The binder covers a surface of an Undibacterium N-acetyltransferase formed by an exposed strand near the N-terminus, the helix beside it and several surrounding loops. It is a 79-residue minibinder, and each variant of it is built from, and compared with, the incumbent, the best design so far. All structures and outcomes described here are computed, and none has been checked by experiment.

Target sequence: MFSIALRQLYPSDLTAFLKIHCDPKTTQFNPAGPYTPLRATELLQTWCAHWQQHGFGYWTVTDAEQPEQVIGFGGIMRKKVGHLDGLNIYFRLAPTAWGKGYASQIALAALDLAFTELKASEVLGLVHKDNLASRRTLERAGFVQFTTLNDAADNEPSLIYRALPGSAAEPKA

Starting binder sequence: MKYYLIRIDASGISLKELLKKLKKVIEKLKKKDKGFRGAKIIFYETGKRERALIALKTDESKKILKKELGKEVKVKFLN

The predicted pose of the binder on its target:
Amino acid sequence: MFSIALRQLYPSDLTAFLKIHCDPKTTQFNPAGPYTPLRATELLQTWCAHWQQHGFGYWTVTDAEQPEQVIGFGGIMRKKVGHLDGLNIYFRLAPTAWGKGYASQIALAALDLAFTELKASEVLGLVHKDNLASRRTLERAGFVQFTTLNDAADNEPSLIYRALPGSAAEPKA
Amino acid sequence: MKYYLIRIDASGISLKELLKKLKKVIEKLKKKDKGFRGAKIIFYETGKRERALIALKTDESKKILKKELGKEVKVKFLN
Repeated sequence: MFSIALRQLYPSDLTAFLKIHCDPKTTQFNPAGPYTPLRATELLQTWCAHWQQHGFGYWTVTDAEQPEQVIGFGGIMRKKVGHLDGLNIYFRLAPTAWGKGYASQIALAALDLAFTELKASEVLGLVHKDNLASRRTLERAGFVQFTTLNDAADNEPSLIYRALPGSAAEPKA
Repeated sequence: MKYYLIRIDASGISLKELLKKLKKVIEKLKKKDKGFRGAKIIFYETGKRERALIALKTDESKKILKKELGKEVKVKFLN
């Protein structure tokens, strides 16, 4: 039995945030590569400000039985996805947390928050076409491929996935 | 085999105490239900409240699950 806790992120999560976001293993599908420590610090500050402003945002993901052990970050927050302005789903886990179904669990919690508390009309996710693990995670949670982001002629297109109220699904057999 | 997704009101319960309560029910189900295939517990918070989701794979009926979980926590089945 695997149990995770998804809590508000704080500036005090910086050490874990740097470890995960600056790791080349977790950023192989980032167009710009690993975050620098300066850039990751700024990103954490932005995400903390979102929590203060909106009362929700991306979570710090912990082992529920060892809540001091941060294993990743993820959830939903307000963000532009291409030209769309809405809720964006995100997950980035430490390599030691991969293959345990945690990204799918984050997605289930995110959709519950979005559709039952926030009353959102949709949730969007941006994913690299070659990131098959993230695509599978989104599909199993009830997201469907919605459109593509062709924002630069010299860049590979990104996929935009979408979930609607009532689309959260148990996996097909 | 049945799949259940269950929301639990976690307000006013510490994470440690809630996990203890849910483990108690899950261990009872494991002993009783030969078709038990697993449980995943997801705790999450917002600025307004704390919730948990349980994803269960079991042969047990919704009625019995609602009874056993309801002894410990307030639940709503999502499917």

## Variant 1

The binder replacements p.Phe43Arg and p.Thr46Lys together give a design predicted to bind far worse. In the incumbent, Phe43 of the binder's second strand pairs its backbone with target Ile4 and Leu6 and rests against Ala5 and Ala64. Loop residue Thr46 touches target Leu113 and hydrogen-bonds to Glu117. Long, charged side chains may suit these spots poorly, but the variant has no reliable pose to show how.

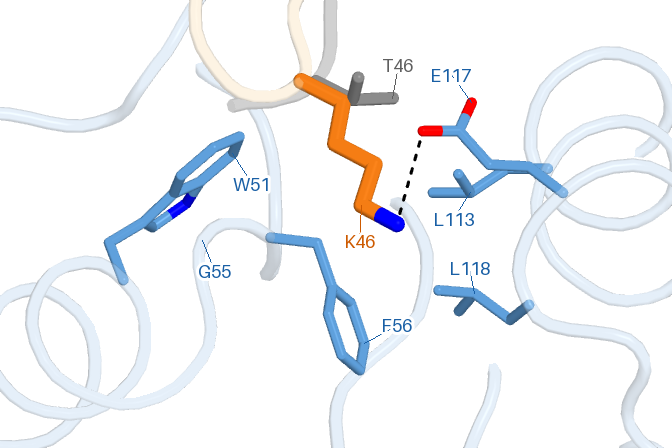
The p.Thr46Lys site near target Leu113 and Glu117, with the old side chain gray, the new one orange and target residues blue. Throughout, dashed lines are the polar contacts of just the one model drawn; the discussion ignores those that don't recur across predictions.

## Variant 2

With p.Lys23Arg, predicted binding is about the same. Either side chain reaches from the binder's first helix to touch target Met1 and form a salt bridge with Glu65, so one long, positive residue apparently substitutes for the other. Lys23 stays.

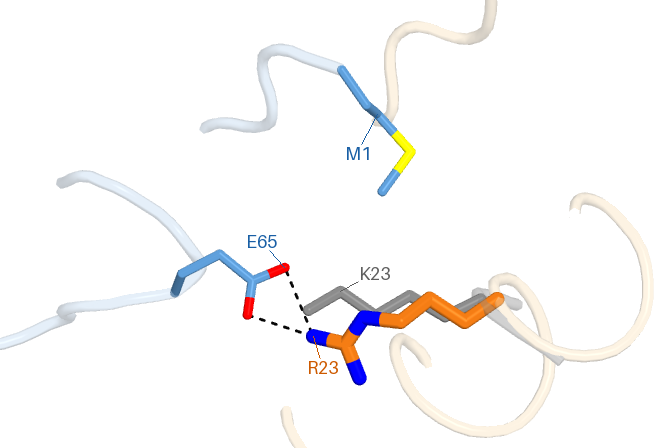
The p.Lys23Arg replacement with target Met1 and Glu65.

## Variant 3

On its own, p.Phe43Glu is predicted to bind worse. Glutamate keeps the backbone pairing and the contact with target Ala5, but both it and binder Leu19 lose Ala64, and binder Gly47 loses its backbone bond to target Gly55. The two target alanines probably favor a nonpolar ring over a carboxylate.

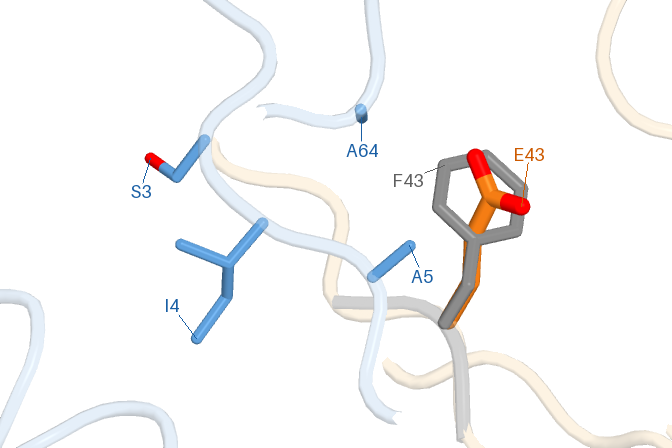
The p.Phe43Glu replacement with target Ile4, Ala5 and Ala64.

## Variant 4

Combining p.Tyr44Met with p.Gly47His yields a variant predicted to bind far worse. Tyr44, on the binder's second strand, lies against target Leu6, Trp59, Ala109 and Asp112, hydrogen-bonding to the last. Methionine retains only Trp59 and Ala109. In the binder's loop, His47 adds contacts with target Gln8, Trp51 and Gly55. Losing the tyrosine's ring and hydroxyl is the likelier cost, though neither replacement is tested alone.

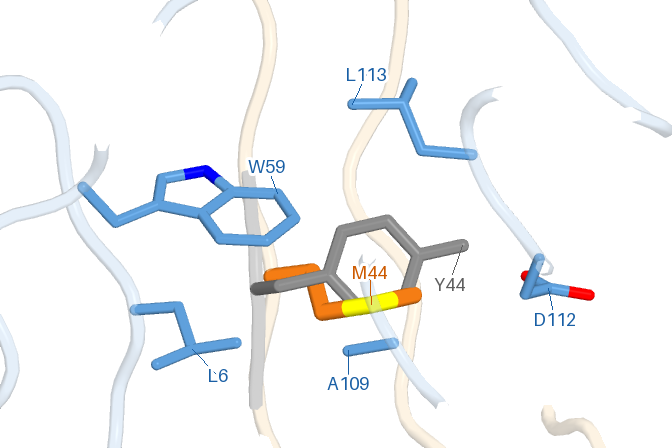
The p.Tyr44Met replacement among target Leu6, Trp59, Ala109 and Asp112.

## Variant 5

The variant carrying p.Leu53Glu is predicted to bind far worse. Leu53 extends from the binder's third strand onto Leu108 and Asp112 of the target helix. No dependable pose emerges for glutamate, but a negative charge between a leucine and an aspartate would plausibly be both poorly solvated and repelled.

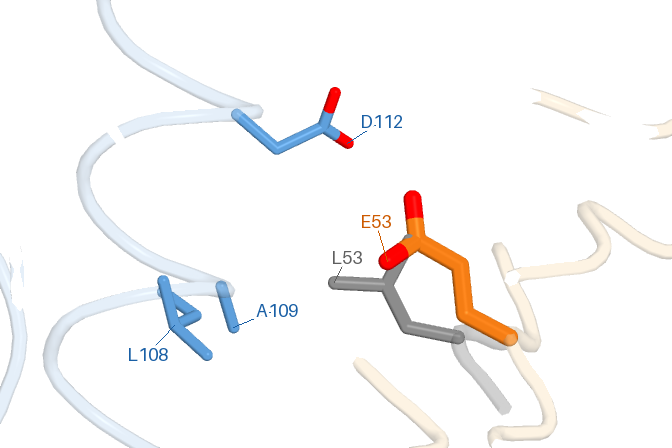
The p.Leu53Glu site with target Leu108, Ala109 and Asp112.

## Variant 6

Together, p.Arg7Phe and p.Glu45Asp leave predicted binding essentially unchanged. Arg7, on the binder's first strand, forms a salt bridge with target Asp112 and touches Thr116, whereas phenylalanine only leans on Asp112. On the second strand, the shorter Asp45 keeps backbone bonds to target Leu6 and Trp59 but gives up target Arg7 and Gln8. Gains elsewhere, including a bond from binder Lys40 to the target's Lys100 backbone, may compensate. Neither replacement is kept.

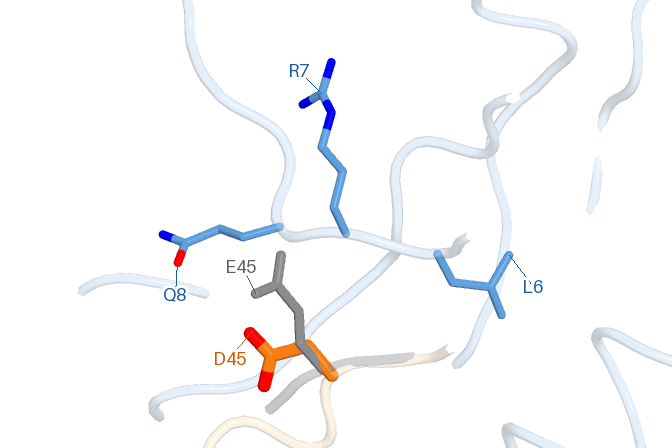
The p.Glu45Asp replacement with target Leu6, Arg7 and Gln8.

## Variant 7

Pairing p.Arg7His with p.Asn79Phe makes no appreciable difference to predicted binding. Histidine trades the salt bridge to target Asp112 for a hydrogen bond and still touches Thr116. At the binder's C-terminus, where asparagine has no lasting contact, Phe79 meets target Ala168 and Ala169. The incumbent stands.

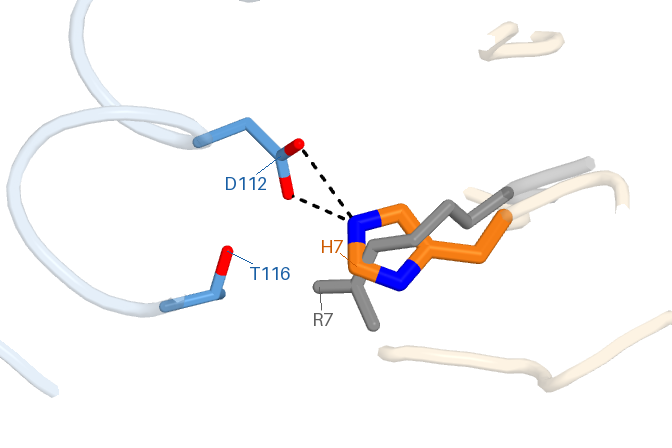
The p.Arg7His replacement with target Asp112 and Thr116.

## Variant 8

Introduced alone, p.Arg7Tyr is predicted to bind worse. Tyrosine merely grazes target Asp112 and loses Thr116. The missing salt bridge is an incomplete explanation, since the phenylalanine and histidine variants also lack it. Those residues keep firmer contact with Asp112, which may matter, but each comes with a second replacement.

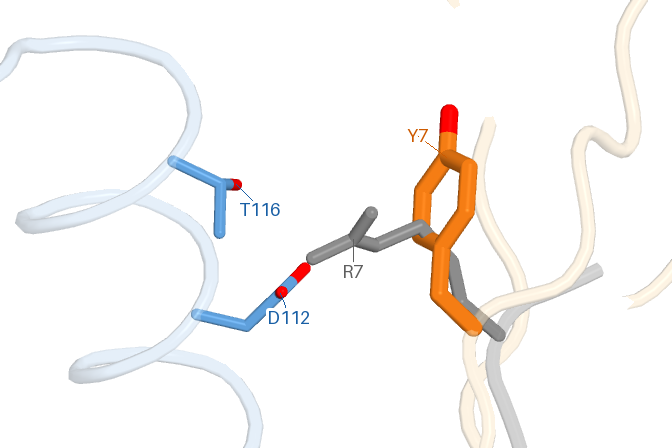
The p.Arg7Tyr replacement with target Asp112 and Thr116.

## Variant 9

A design with p.Ile41Asp and p.Leu53Ile is predicted to bind far worse. Ile41, on the binder's second strand, touches target Met1 and forms backbone bonds with Phe2 and Ile4. Aspartate loses all of these and only brushes Ser3 and Gln105. Binder Ile53 keeps target Asp112 but loses Leu108. Aspartate is a poor strand former and may undo the pairing, although the two effects cannot be separated.

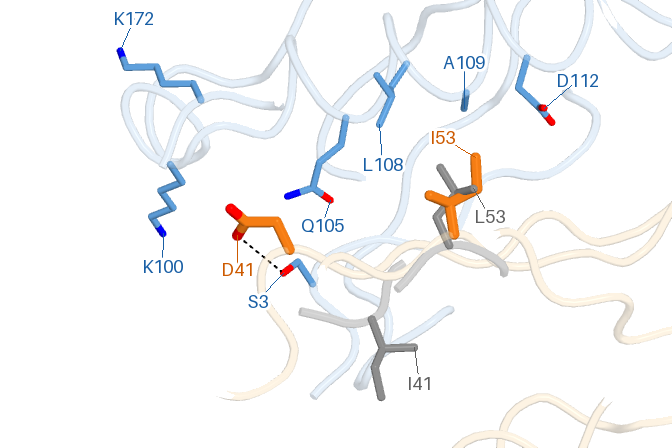
The p.Ile41Asp and p.Leu53Ile replacements near target Ser3, Gln105, Leu108 and Asp112, with the old binder laid onto the new pose.

## Variant 10

When p.Ile41Lys accompanies p.Glu45Leu, the design is predicted to bind far worse. Binder Lys41 still touches target Met1, but the backbone bonds to Phe2 and Ile4 disappear. Binder Leu45 holds only its backbone bond to target Leu6, losing Arg7, Gln8 and Trp59. The strand thus seems to loosen at both ends.

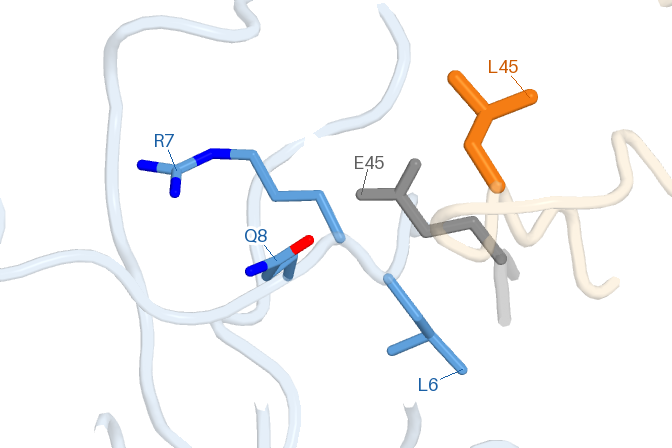
The p.Glu45Leu replacement with target Leu6, Arg7 and Gln8.

## Variant 11

With p.Lys40Arg and p.Tyr44Leu, the binder is predicted to bind worse. At the start of its second strand, Arg40 keeps lysine's contact with target Gln105 and adds bonds to the backbones of Lys100, Lys172 and Ala173. Binder Leu44 covers target Leu6 and Trp59 but loses Ala109 and Asp112. As in variant 4, new peripheral contacts apparently fail to make up for the tyrosine.

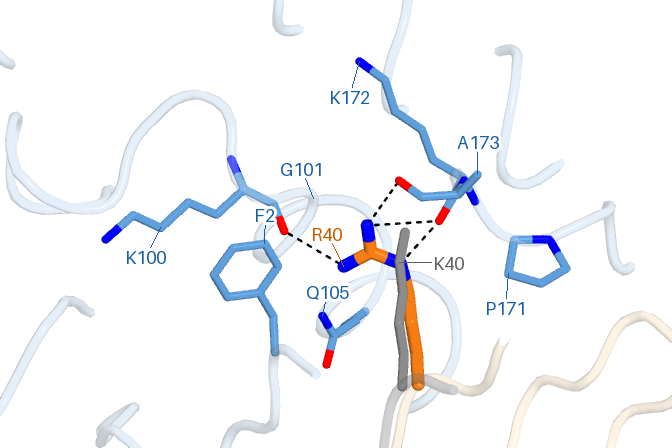
The p.Lys40Arg replacement with target Lys100, Gln105, Lys172 and Ala173.

## Variant 12

The single replacement p.Gly47Ile is predicted to bind better. This loop position keeps its backbone bond to target Gly55 and now lays a side chain against it too. Neighboring binder Thr46 shifts its packing from target Glu117 to Phe56. The added nonpolar contact, and perhaps a stiffer loop, could explain the gain. This variant becomes the incumbent.

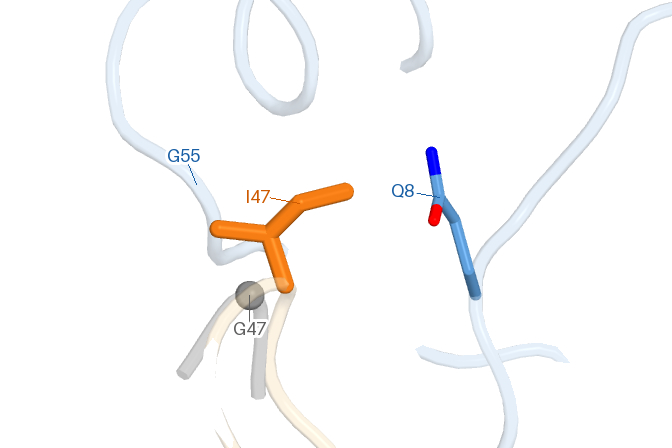
The p.Gly47Ile replacement with target Gln8 and Gly55.

## Variant 13

Adding p.Lys40His and p.Leu53Phe produces a design predicted to bind worse. Binder His40 keeps target Gln105 while exchanging Lys172 and Ala173 for Phe2 and the Lys100 backbone. Binder Phe53 touches target Ala109 and Asp112 but loses Leu108, as does binder Ile42. The larger ring may fit the helix less well, though the histidine could also contribute.

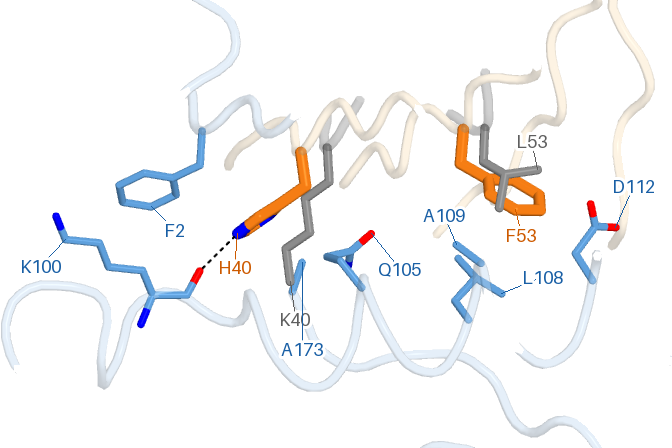
The p.Lys40His and p.Leu53Phe replacements with target Phe2, Gln105, Leu108 and Asp112.

## Variant 14

Taken together, p.Ile13Thr and p.Ile42Thr are predicted to bind better. Binder loop position 13 has no stable target contact with either residue. On the second strand, Thr42 gives up target Leu108, stays against Ile4 and Leu6, and hydrogen-bonds to Gln105, which also gains a bond from the backbone of binder Ile41. Threonine offers a strand-friendly branched shape plus a hydroxyl, a plausible advantage, though it is not tested alone. Both replacements are carried forward.

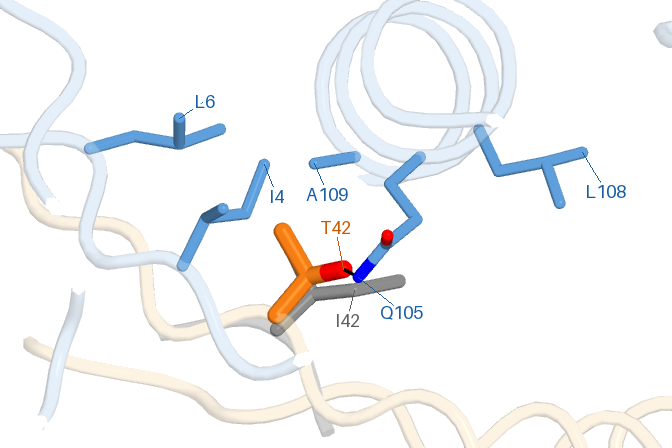
The p.Ile42Thr replacement with target Ile4, Leu6, Gln105 and Leu108.

## Variant 15

Reverting two positions through p.Thr42Ile and p.Ile47Gly gives a variant predicted to bind worse. Target Gln105 loses its hydrogen bonds to binder positions 41 and 42, and target Gly55 loses the side chain lying against it. This fits the readings of variants 12 and 14 without apportioning the effect. Thr42 and Ile47 remain.

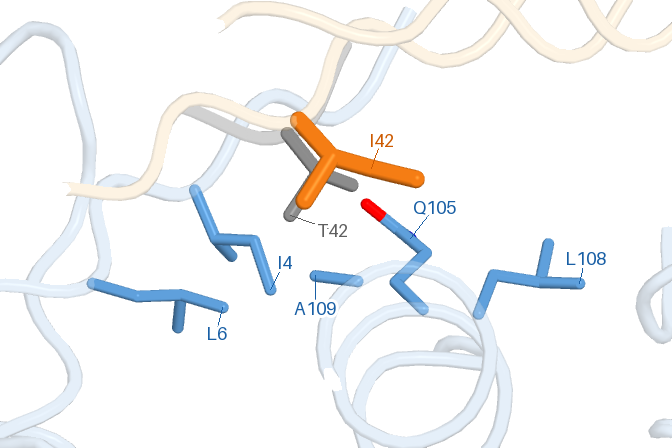
The p.Thr42Ile replacement with target Ile4, Leu6 and Gln105.

## Variant 16

The combination of p.Leu19Tyr and p.Ile41Thr is predicted to bind worse. On the binder's first helix, Tyr19 keeps leucine's contacts with target Ala64 and Glu65 and adds a hydrogen bond to Glu65. Binder Thr41 preserves the backbone bonds, yet target Met1 loses contact with it and with binder Lys23 and Ile26. Uncovering that methionine may outweigh the new bond.

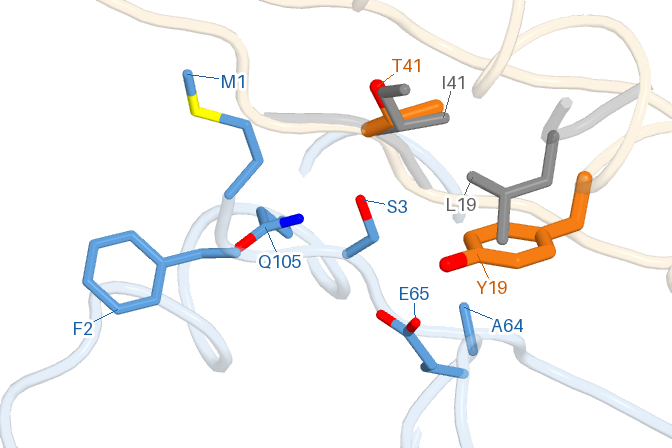
The p.Leu19Tyr and p.Ile41Thr replacements with target Met1, Ala64 and Glu65.

## Variant 17

With p.Tyr3Phe and p.Arg51Val, the design is predicted to bind better. On the binder's first strand, Phe3 keeps target Glu170 and adds Pro171. On the third, Val51 gives up arginine's salt bridge to target Asp112 and hydrogen bond to Thr116, making only slight contact with Asp112. Meanwhile binder Arg7 gains a salt bridge to target Glu117, and binder Tyr44 a bond to the target's Leu113 backbone. Removing a bulky arginine may let these neighbors settle, but either replacement could be responsible. Both are kept.

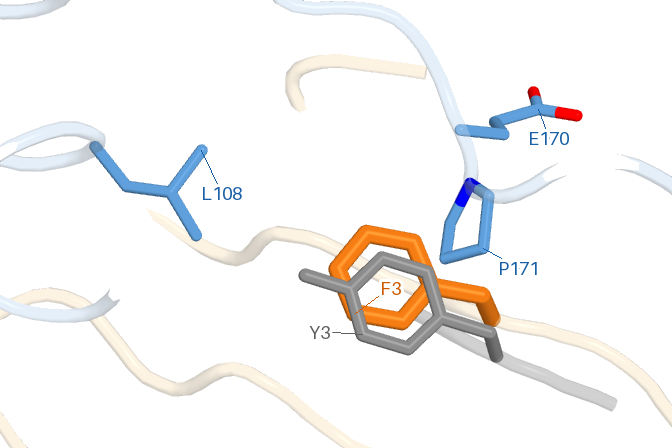
The p.Tyr3Phe replacement with target Leu108, Glu170 and Pro171.

## What the predictions favor

The best design overall is variant 17, which carries p.Tyr3Phe, p.Ile13Thr, p.Ile42Thr, p.Gly47Ile and p.Arg51Val. It is predicted to bind far better than the start, with a confidently modelled interface.

Final binder sequence: MKFYLIRIDASGTSLKELLKKLKKVIEKLKKKDKGFRGAKITFYETIKREVALIALKTDESKKILKKELGKEVKVKFLN

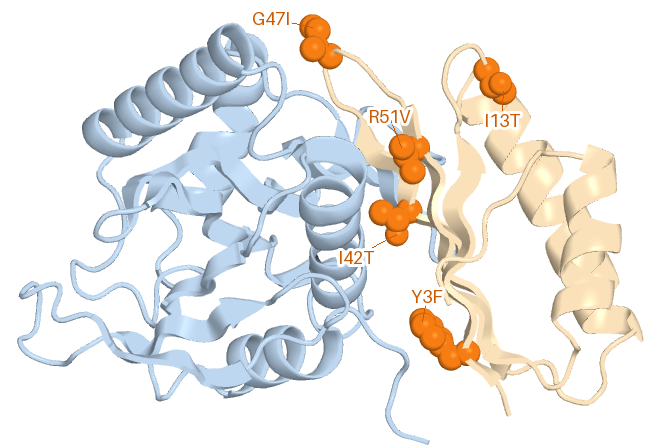
The whole final complex, with the target pale blue, the binder pale orange and side chains that differ from the start as orange spheres.

The predictions favor a binder whose residues 41 to 45 pair with the target's N-terminal strand. Along this stretch they prefer isoleucine at 41, threonine at 42 beside target Gln105, phenylalanine at 43 over target Ala5 and Ala64, and tyrosine at 44 spanning target Trp59 and Asp112. Around it, they favor isoleucine at binder position 47 against target Gly55, and leucine at 53 on the target helix.

Positive side chains at binder positions 7, 23 and 49 complement the target's acidic residues, though not every salt bridge is needed, as Val51 suggests. The changes to avoid, several judged only in pairs, are charges at binder positions 41, 43 and 53, tyrosine at 7, and trading Tyr44 for a smaller nonpolar residue.